# Mutating a nanobody against an anti-sigma factor antagonist

The surface that the nanobody covered was a largely helical face of an anti-sigma factor antagonist from Bacteroidota, with hydrophobic side chains at its center and polar ones around its rim. Every statement about binding here rests on computed structures and outcomes, not on experiments.

Target sequence: MLVIDKNNPGYVVASFPQDKQRLNVVVSDEFKKQLYKLIDDGASVVIVDFTHVDFIDSSGFGAIVATFNHARNHQVTFKLCCIASSVMNLIKITKLDQVLQIYPSLDEAIQSIS

Starting nanobody: QVQLVESGGGLVQAGGSLRLSCAASGITDDIFVMGWYRQAPGKERELVAGIFIEVGITYYADSVKGRFTISRDNAKNTVYLQMNSLKPEDTAVYYCAAVDADEDGRSYWGQGTQVTVSS

Structure prediction before any mutation:
């Protein structure tokens, strides 16, 4: 479900190719599986680009947080970008923005690595 | 109507432990996250720990990870915070919150319980 761009020194970008993607119980296990593989294979920095995601439910948020916990346990930097404003409201209400590294754009996420 | 009632706060010596409870009533299937937040005098309210109700995934602020554990009763809408190795810096009013899964996102807050850690 994710497109993985490994052509960058020092970081990997995962993105959603399908427009109007929903991150829900149907896809959350595959989302985790793909990102865990990047982490387990030794990525230093993983950036997930949410440009095409317009909805995330509790299963999707759970998958994001589980991936964050997994990355932290493997000393892998995990960053998110381009999260839709409707999704950001839930992140701010839950204070997940105090745990997750979230950027308005891919460029800003990349710049934050140094 | 969602109502949250915290309990278990108090005065404890540094290095000690406390267990906070949050009993939720009026909860529907729409609540997707419950959590603990705290506010010290002169500071903003900050995250302590959260739990996704459906999937059981937990998350923690860096300042408490490894010392605090959030959990819930499988049969009840009750959430706990086990606080171990308490430090004076943990002194704050602790609030339970529940976040609704509807599209507008709505949060419900308890009245808070004081935790004071003496040196």
């Amino acid at each position: 479900m994710l497109v993985i761009d490994k052509n960058n020194p020092g970081y990997v970008v995962a993105s959603f190719p399908q427009d109007k993607q929903r991150l829900n119980v149907v896809v959350s296990d595959e989302f985790k599986k793909q990102l865990y593989k990047l982490i387990d294979d030794g990525a230093s920095v993983v950036i997930v680009d949410f440009t095409h995601v317009d909805f995330i439910d509790s299963s999707g948020f759970g998958a994001i947080v589980a991936t964050f916990n997994h990355a932290r346990n493997h000393q892998v930097t995990f960053k998110l970008c381009c999260i839709a404003s409707s999704v950001m409201n839930l992140i701010k209400i839950t204070k997940l923005d105090q745990v997750l590294q979230i950027y308005p754009s891919l460029d800003e996420a990349i710049q934050s690595i140094s | 109507q969602v109502q949250l009632v915290e309990s278990g706060g108090g005065l404890v010596q540094a290095g000690g432990s406390l267990r906070l409870s949050c009993a939720a009533s009026g909860i529907t299937d729409d609540i997707f996250v419950m959590g603990w937040y705290r506010q010290a005098p002169g500071k903003e309210r900050e995250l302590v720990a959260g739990i996704f109700i459906e999937v059981g995934i937990t998350y923690y602020a860096d300042s408490v990870k490894g010392r605090f554990t959030i959990s819930r009763d499988n049969a009840k809408n009750t959430v706990y915070l086990q606080m171990n190795s308490l430090k004076p810096e943990d002194t704050a009013v602790y609030y339970c919150a529940a976040v609704d899964a509807d599209e507008d996102g709505r949060s419900y807050w308890g009245q808070g319980t004081q935790v004071t850690v003496s040196s």

Residues are numbered sequentially along each chain, without an antibody numbering scheme. At the start, the binder's CDR2 lay across the target helix bearing F61, G62, V65 and N69. CDR1 and CDR3 met a second target stretch, from N89 to T94, while the framework reached the target's K95, Q98 and R72. Each step mutated the parent, meaning the best design up to that point.

## Step 1: E54->R and I57->V

Against the parent, E54->R with I57->V was predicted to make a better binder. In CDR2, arginine reversed the charge at position 54 but, like glutamate, only grazed the target's S58. Valine, one carbon smaller than isoleucine, still rested against the target's G62, V65 and A66. These unchanged contacts did not explain the gain, and both mutations were carried forward.

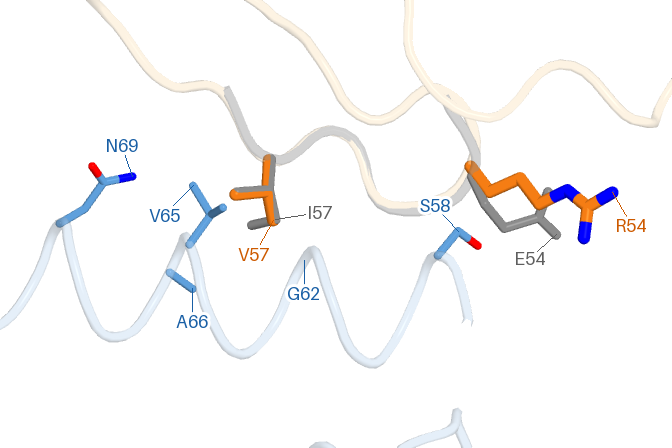
I57->V and E54->R near the target's S58, G62, V65 and A66, with old side chains in gray, new ones in orange and target residues in blue. These views use one predicted model apiece and draw its polar contacts as dashes; the text follows the consensus of the predictions, so the two can differ.

## Step 2: G105->Q and R106->K

In predicted binding, the variant with G105->Q and R106->K outperformed the parent. In CDR3, glycine had only brushed the target's L90 and I93, whereas glutamine settled against L90. Neither basic residue at 106 made a lasting contact. The pair was kept, although neither mutation could be credited alone.

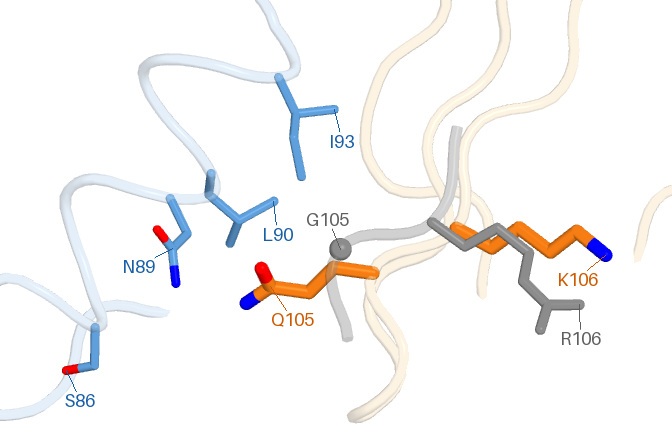
G105->Q and R106->K beside the target's N89, L90 and I93.

## Step 3: Y59->K

With Y59->K, the binder was expected to bind far worse. The CDR2 tyrosine had lain against the target's V65 and L96, and the lysine variant could not be placed reliably on the target. Trading a ring for a charge on this hydrophobic patch was probably costly. Y59 stayed.

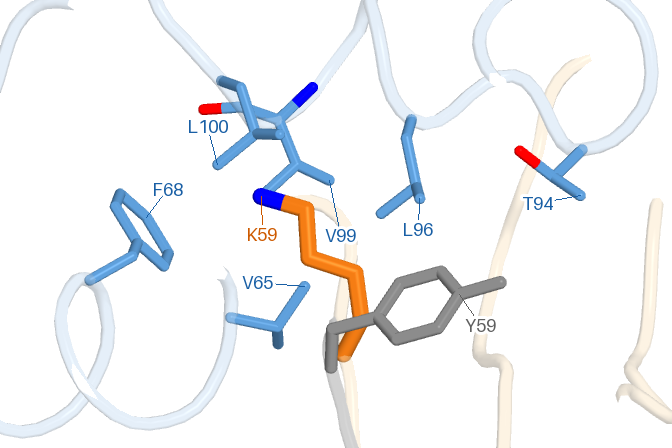
Y59->K, with the variant laid onto the earlier design's pose, near the target's V65 and L96.

## Step 4: F52->Y and R54->Q

Together, F52->Y and R54->Q were computed to be strongly destabilizing for binding. In CDR2, tyrosine met the target's F61, G62 and V65 as phenylalanine had, and glutamine remained at the fringe of the target's S58. A hydroxyl on a nonpolar patch was a plausible cause, but this step could not separate the mutations. Both were dropped.

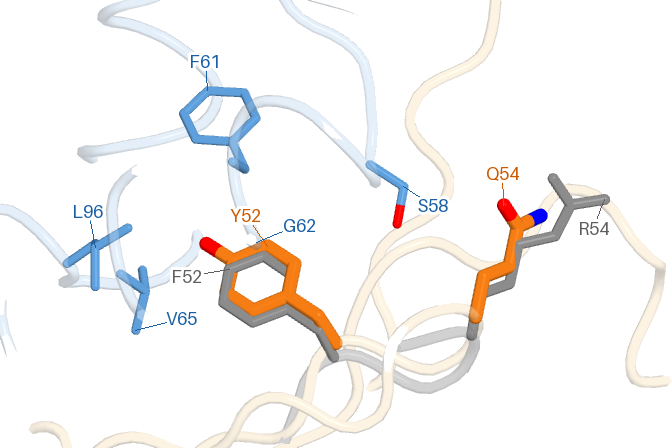
F52->Y and R54->Q near the target's S58, F61, G62 and V65.

## Step 5: F52->L and R54->M

Our model suggested that F52->L with R54->M left recognition of the target about the same. Leucine held on to the target's F61 and V65 but lost G62, and methionine only skimmed S58. Apparently, neither an aromatic ring at 52 nor a positive charge at 54 was essential. The parent was retained.

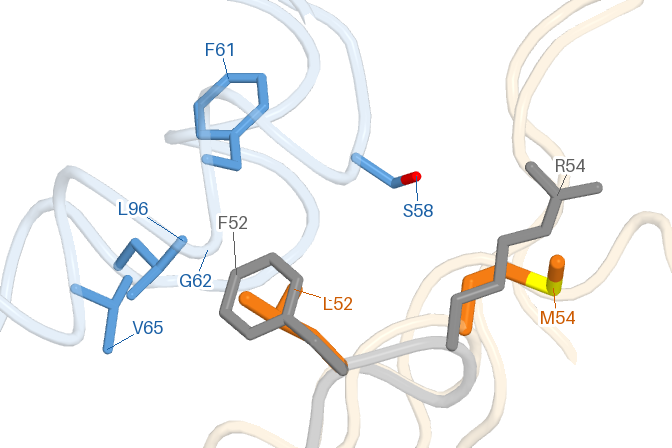
F52->L and R54->M near the target's S58, F61, G62 and V65.

## Step 6: T58->H and V99->I

Relative to the parent, T58->H with V99->I was predicted to leave binding essentially unchanged. Binder position 58, in CDR2, hydrogen-bonded to the target's N69 through its backbone, so the bond survived the swap. In CDR3, isoleucine covered the target's I93 and T94 as valine had. The binder's F32 additionally reached T94, and its Q105 reached I93, to no clear benefit. Neither mutation was kept.

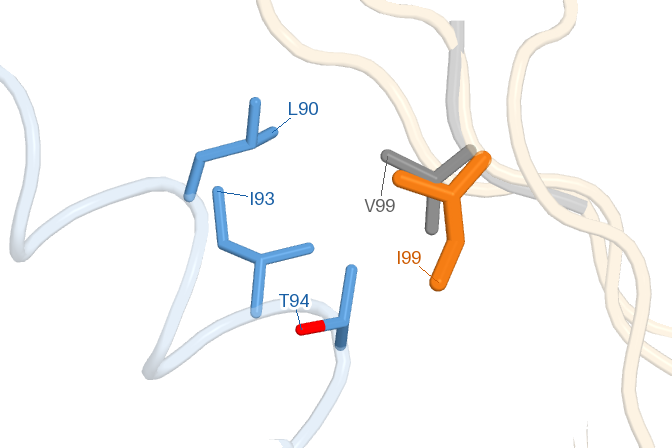
V99->I beside the target's L90, I93 and T94.

## Step 7: T58->I and V99->R

The predicted binding of the variant with T58->I and V99->R fell far below the parent's. The backbone bond from position 58 to the target's N69 persisted. Arginine still lay against the target's I93 and T94 and even added a hydrogen bond to the I93 backbone. That bond may not have repaid the cost of partly burying a charge, though I58 could also have contributed. Both were discarded.

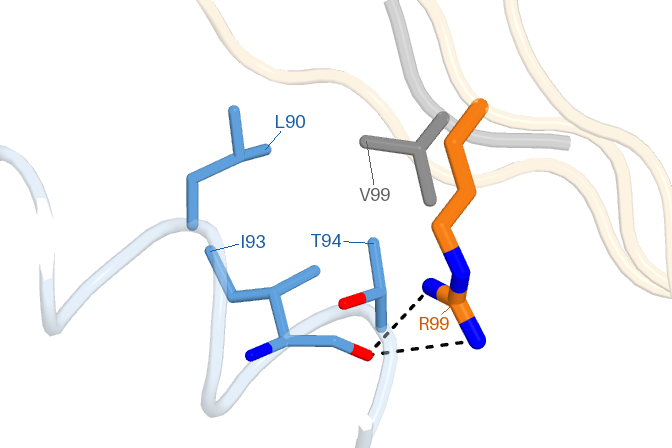
V99->R beside the target's L90, I93 and T94.

## Step 8: F52->Y

When F52->Y was made alone, the binder was expected to bind far worse. Tyrosine touched the target's F61 and V65 but no longer G62. This mutation was therefore enough to account for the loss in step 4, where the G62 contact had survived. The likely common cause was the hydroxyl, which must shed water and find room on a nonpolar surface. F52 stayed.

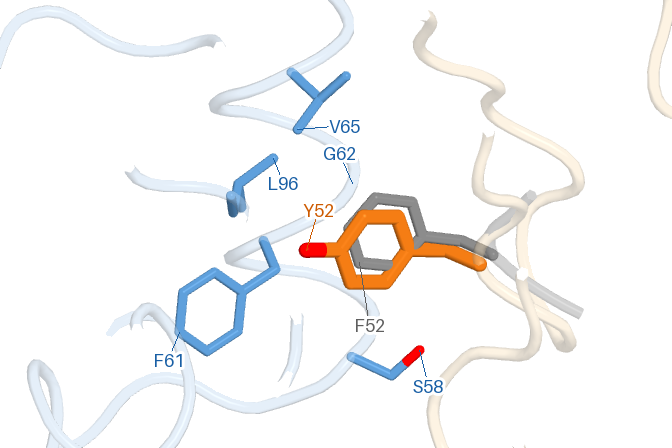
F52->Y near the target's F61, G62 and V65.

## Step 9: Y59->F and S107->Y

The combination of Y59->F and S107->Y was computed to destabilize binding. Phenylalanine preserved the contacts with the target's V65 and L96. In CDR3, serine had only grazed the target's I93, while tyrosine pressed against it and hydrogen-bonded to its backbone. The binder's Q105 also reached I93. The added contacts left the decline unexplained, and the pair was dropped.

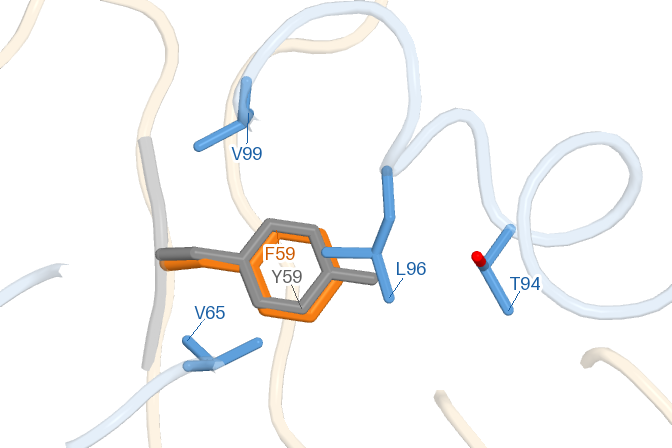
Y59->F near the target's V65, T94, L96 and V99.

## Step 10: Q105->A

Our model suggested that Q105->A had little effect on recognition. Alanine gave up glutamine's firm contact with the target's L90 and only brushed N89, L90 and I93. That contact thus seemed dispensable, which made it a doubtful explanation for the gain in step 2. Q105 remained.

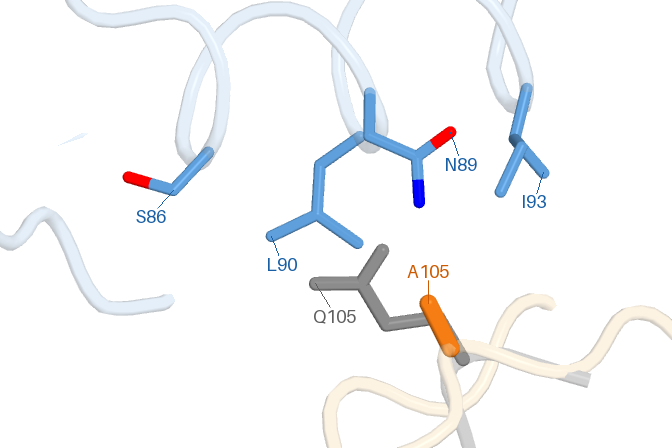
Q105->A beside the target's N89, L90 and I93.

## Step 11: F52->K and Y59->L

Compared with the parent, F52->K with Y59->L was predicted to make a much poorer binder. Lysine left the target's F61 and V65 and lay against S58 and G62. Leucine kept the target's V65 but exchanged L96 for F68 and V99. Elsewhere, the binder's F32 lost the target's L90, its A101 gained it, and its R45 formed a backbone hydrogen bond to the target's Q98. Losing both rings probably unsettled the hydrophobic center. Neither mutation was kept.

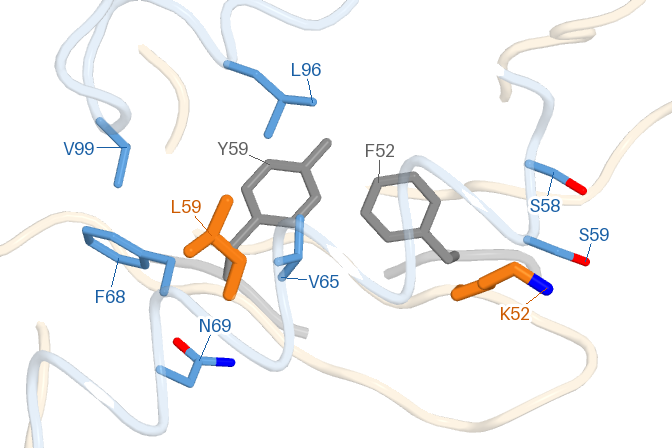
Y59->L and F52->K near the target's S58, V65, F68, L96 and V99.

## Step 12: V99->I

The V99->I variant's predicted binding paralleled the parent's. Isoleucine again covered the target's I93 and T94, and the binder's F32 again reached T94. As step 6 had suggested, the site seemed to accept an extra carbon without rewarding it. Valine was retained.

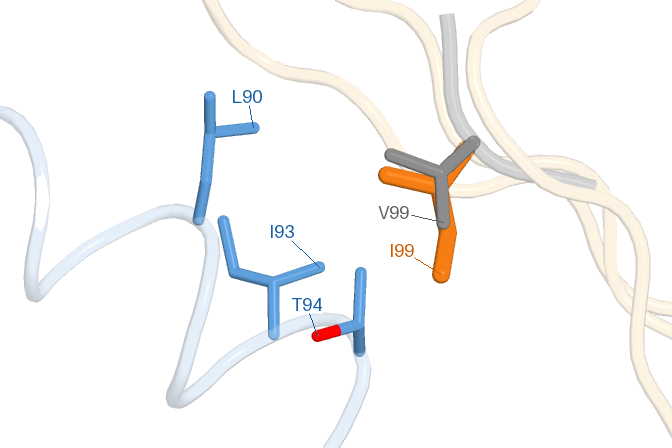
V99->I beside the target's L90, I93 and T94.

## Step 13: F32->P and F52->L

With F32->P and F52->L, the binder was expected to bind about equally well. In CDR1, phenylalanine had contacted the target's D57, S58, F61 and L90, while proline merely skimmed S58. Leucine at 52 maintained contact with the target's F61, G62 and V65. The ring at 32 apparently mattered less than its broad footprint implied, at least alongside L52. The parent stood.

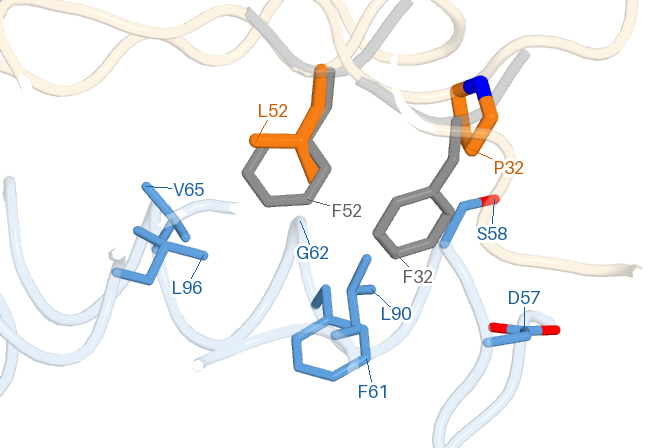
F52->L and F32->P near the target's D57, S58, F61, V65 and L90.

## Step 14: F52->I and V57->F

The pairing of F52->I and V57->F was computed to be destabilizing for binding. Isoleucine left the target's F61 and G62 and lay against V65 and L96. Phenylalanine at 57 also kept the target's V65 but traded G62 and A66 for F68, N69 and V99. The binder's F32 gained the target's T94 and L96, and its R54 hydrogen-bonded to the target's S58. The binder seemed to have shifted, perhaps to accommodate the larger residue at 57. Both mutations were dropped.

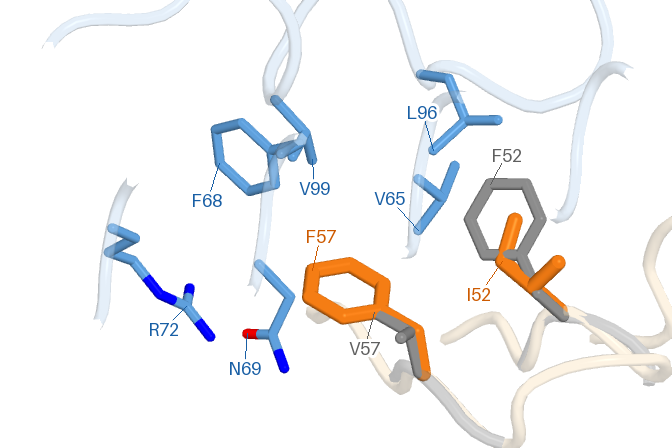
V57->F and F52->I, with the old binder laid onto the new pose, near the target's V65, F68, N69 and L96.

## Step 15: V55->G

Our model suggested that V55->G enhanced recognition of the target. The CDR2 valine had only grazed the target's G62, and glycine made no persistent contact. No new interaction explained the gain, but glycine can adopt backbone angles that valine cannot and may have relaxed the loop. This variant became the parent.

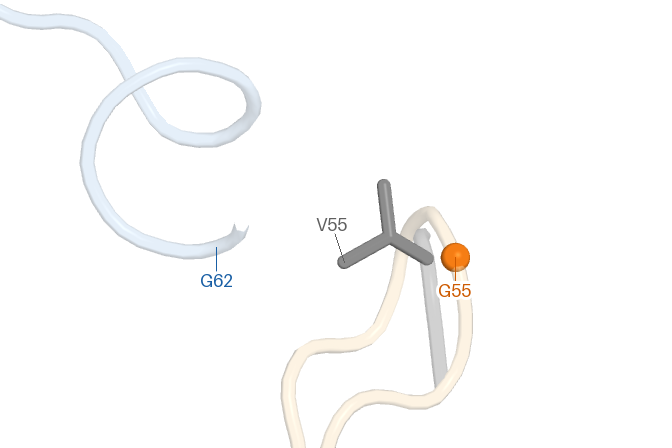
V55->G near the target's G62.

## Step 16: A101->G

Against the parent, A101->G was predicted to leave binding much as it was. The CDR3 alanine had no lasting target contact, and glycine only brushed the target's L90. The methyl group seemed to matter little at this peripheral position, and A101 stayed.

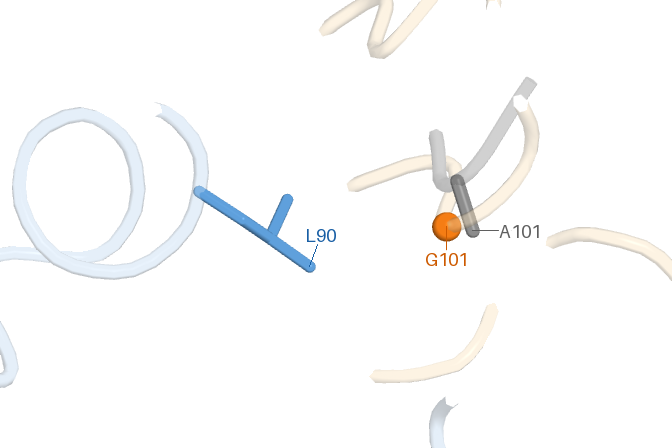
A101->G near the target's L90.

## Step 17: S107->A

The S107->A variant surpassed the parent in predicted binding. Both side chains made only glancing contact with the target's I93, so the contacts offered no explanation. A small nonpolar residue may have suited the edge of that isoleucine better than a hydroxyl did. The mutation was carried forward.

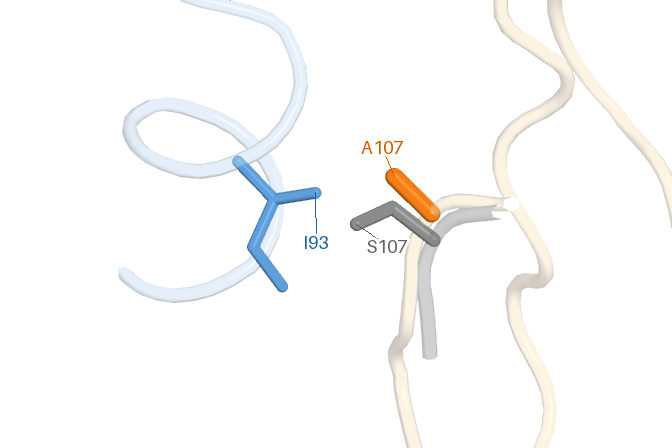
S107->A near the target's I93.

## Step 18: F52->I and V99->I

Once F52->I and V99->I were made, the binder was expected to bind worse. I52 touched the target's F61 and V65 but lost G62, I99 still covered the target's I93 and T94, and the binder's Q105 slipped off the target's L90. Because V99->I had been neutral in an earlier parent, suspicion fell on I52. Isoleucine branches closer to the backbone than leucine and may have fitted less well. Neither was kept.

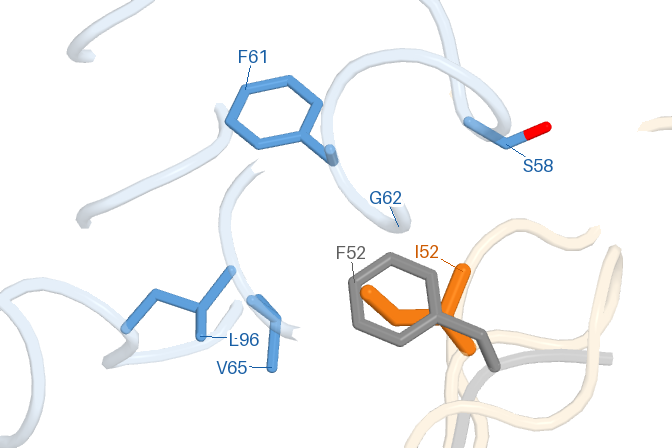
F52->I near the target's F61, G62 and V65.

## Step 19: D30->S

The mutation D30->S was computed to be neutral for binding. Neither residue at this CDR1 position made sustained contact with the target, so removing the charge presumably changed little at the interface. D30 remained.

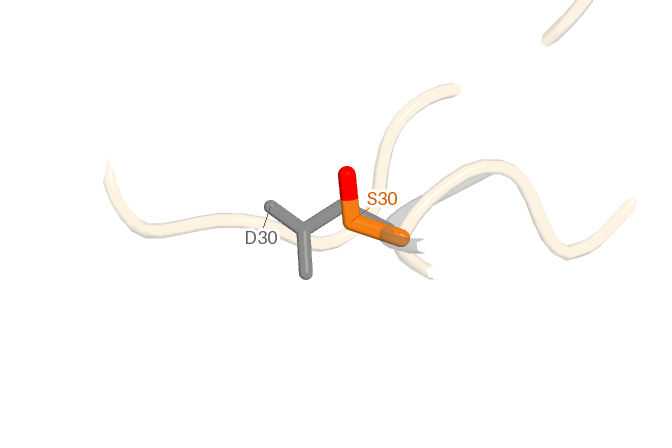
D30->S, with no target residue close enough to be drawn.

## The final design and what the target wants

The best design was the one from step 17, carrying E54->R, V55->G, I57->V, G105->Q, R106->K and S107->A. It was predicted to bind far better than the starting nanobody, with a confidently modelled interface.

Final nanobody: QVQLVESGGGLVQAGGSLRLSCAASGITDDIFVMGWYRQAPGKERELVAGIFIRGGVTYYADSVKGRFTISRDNAKNTVYLQMNSLKPEDTAVYYCAAVDADEDQKAYWGQGTQVTVSS

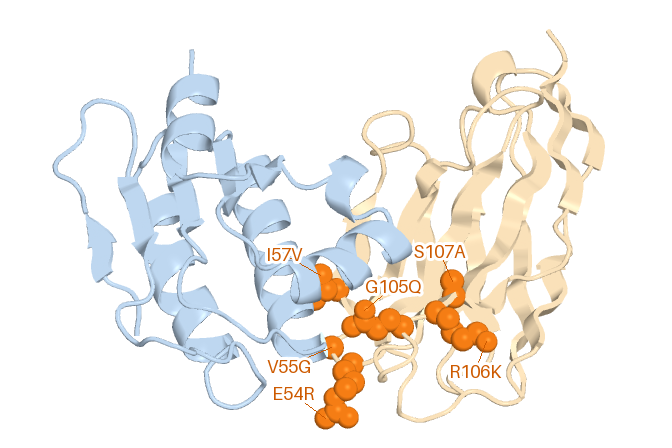
The whole final complex, with the target in pale blue, the binder in pale orange and the side chains that differ from the start as orange spheres.

The predictions favored a hydrophobic center. Binder position 52, over the target's F61, G62 and V65, needed phenylalanine or leucine. Tyrosine was strongly disfavored, and variants containing isoleucine or lysine there also fell behind. Position 59, over the target's V65 and L96, did best as tyrosine and poorly as lysine. Position 99, over the target's I93 and T94, suited valine or isoleucine, while the arginine variant fared badly. A compact valine served at 57, against the target's V65 and A66.

Around that center, the binder's Y37 hydrogen-bonded to the backbone of the target's T94, and its L47 and T58 used their own backbones to bond with the target's Q98 and N69. The binder's D62 formed a salt bridge with the target's R72, which also lay close to the binder's like-charged K65. Of these positions, only 58 was varied, so the needs of the others remained untested.

At the rim, the predictions favored small residues, glycine at binder position 55 and alanine at 107, and tolerated changes at 30, 32, 101 and 105. They argued against placing charges or new hydroxyls in the hydrophobic center, and against assuming that extra contacts would improve predicted binding.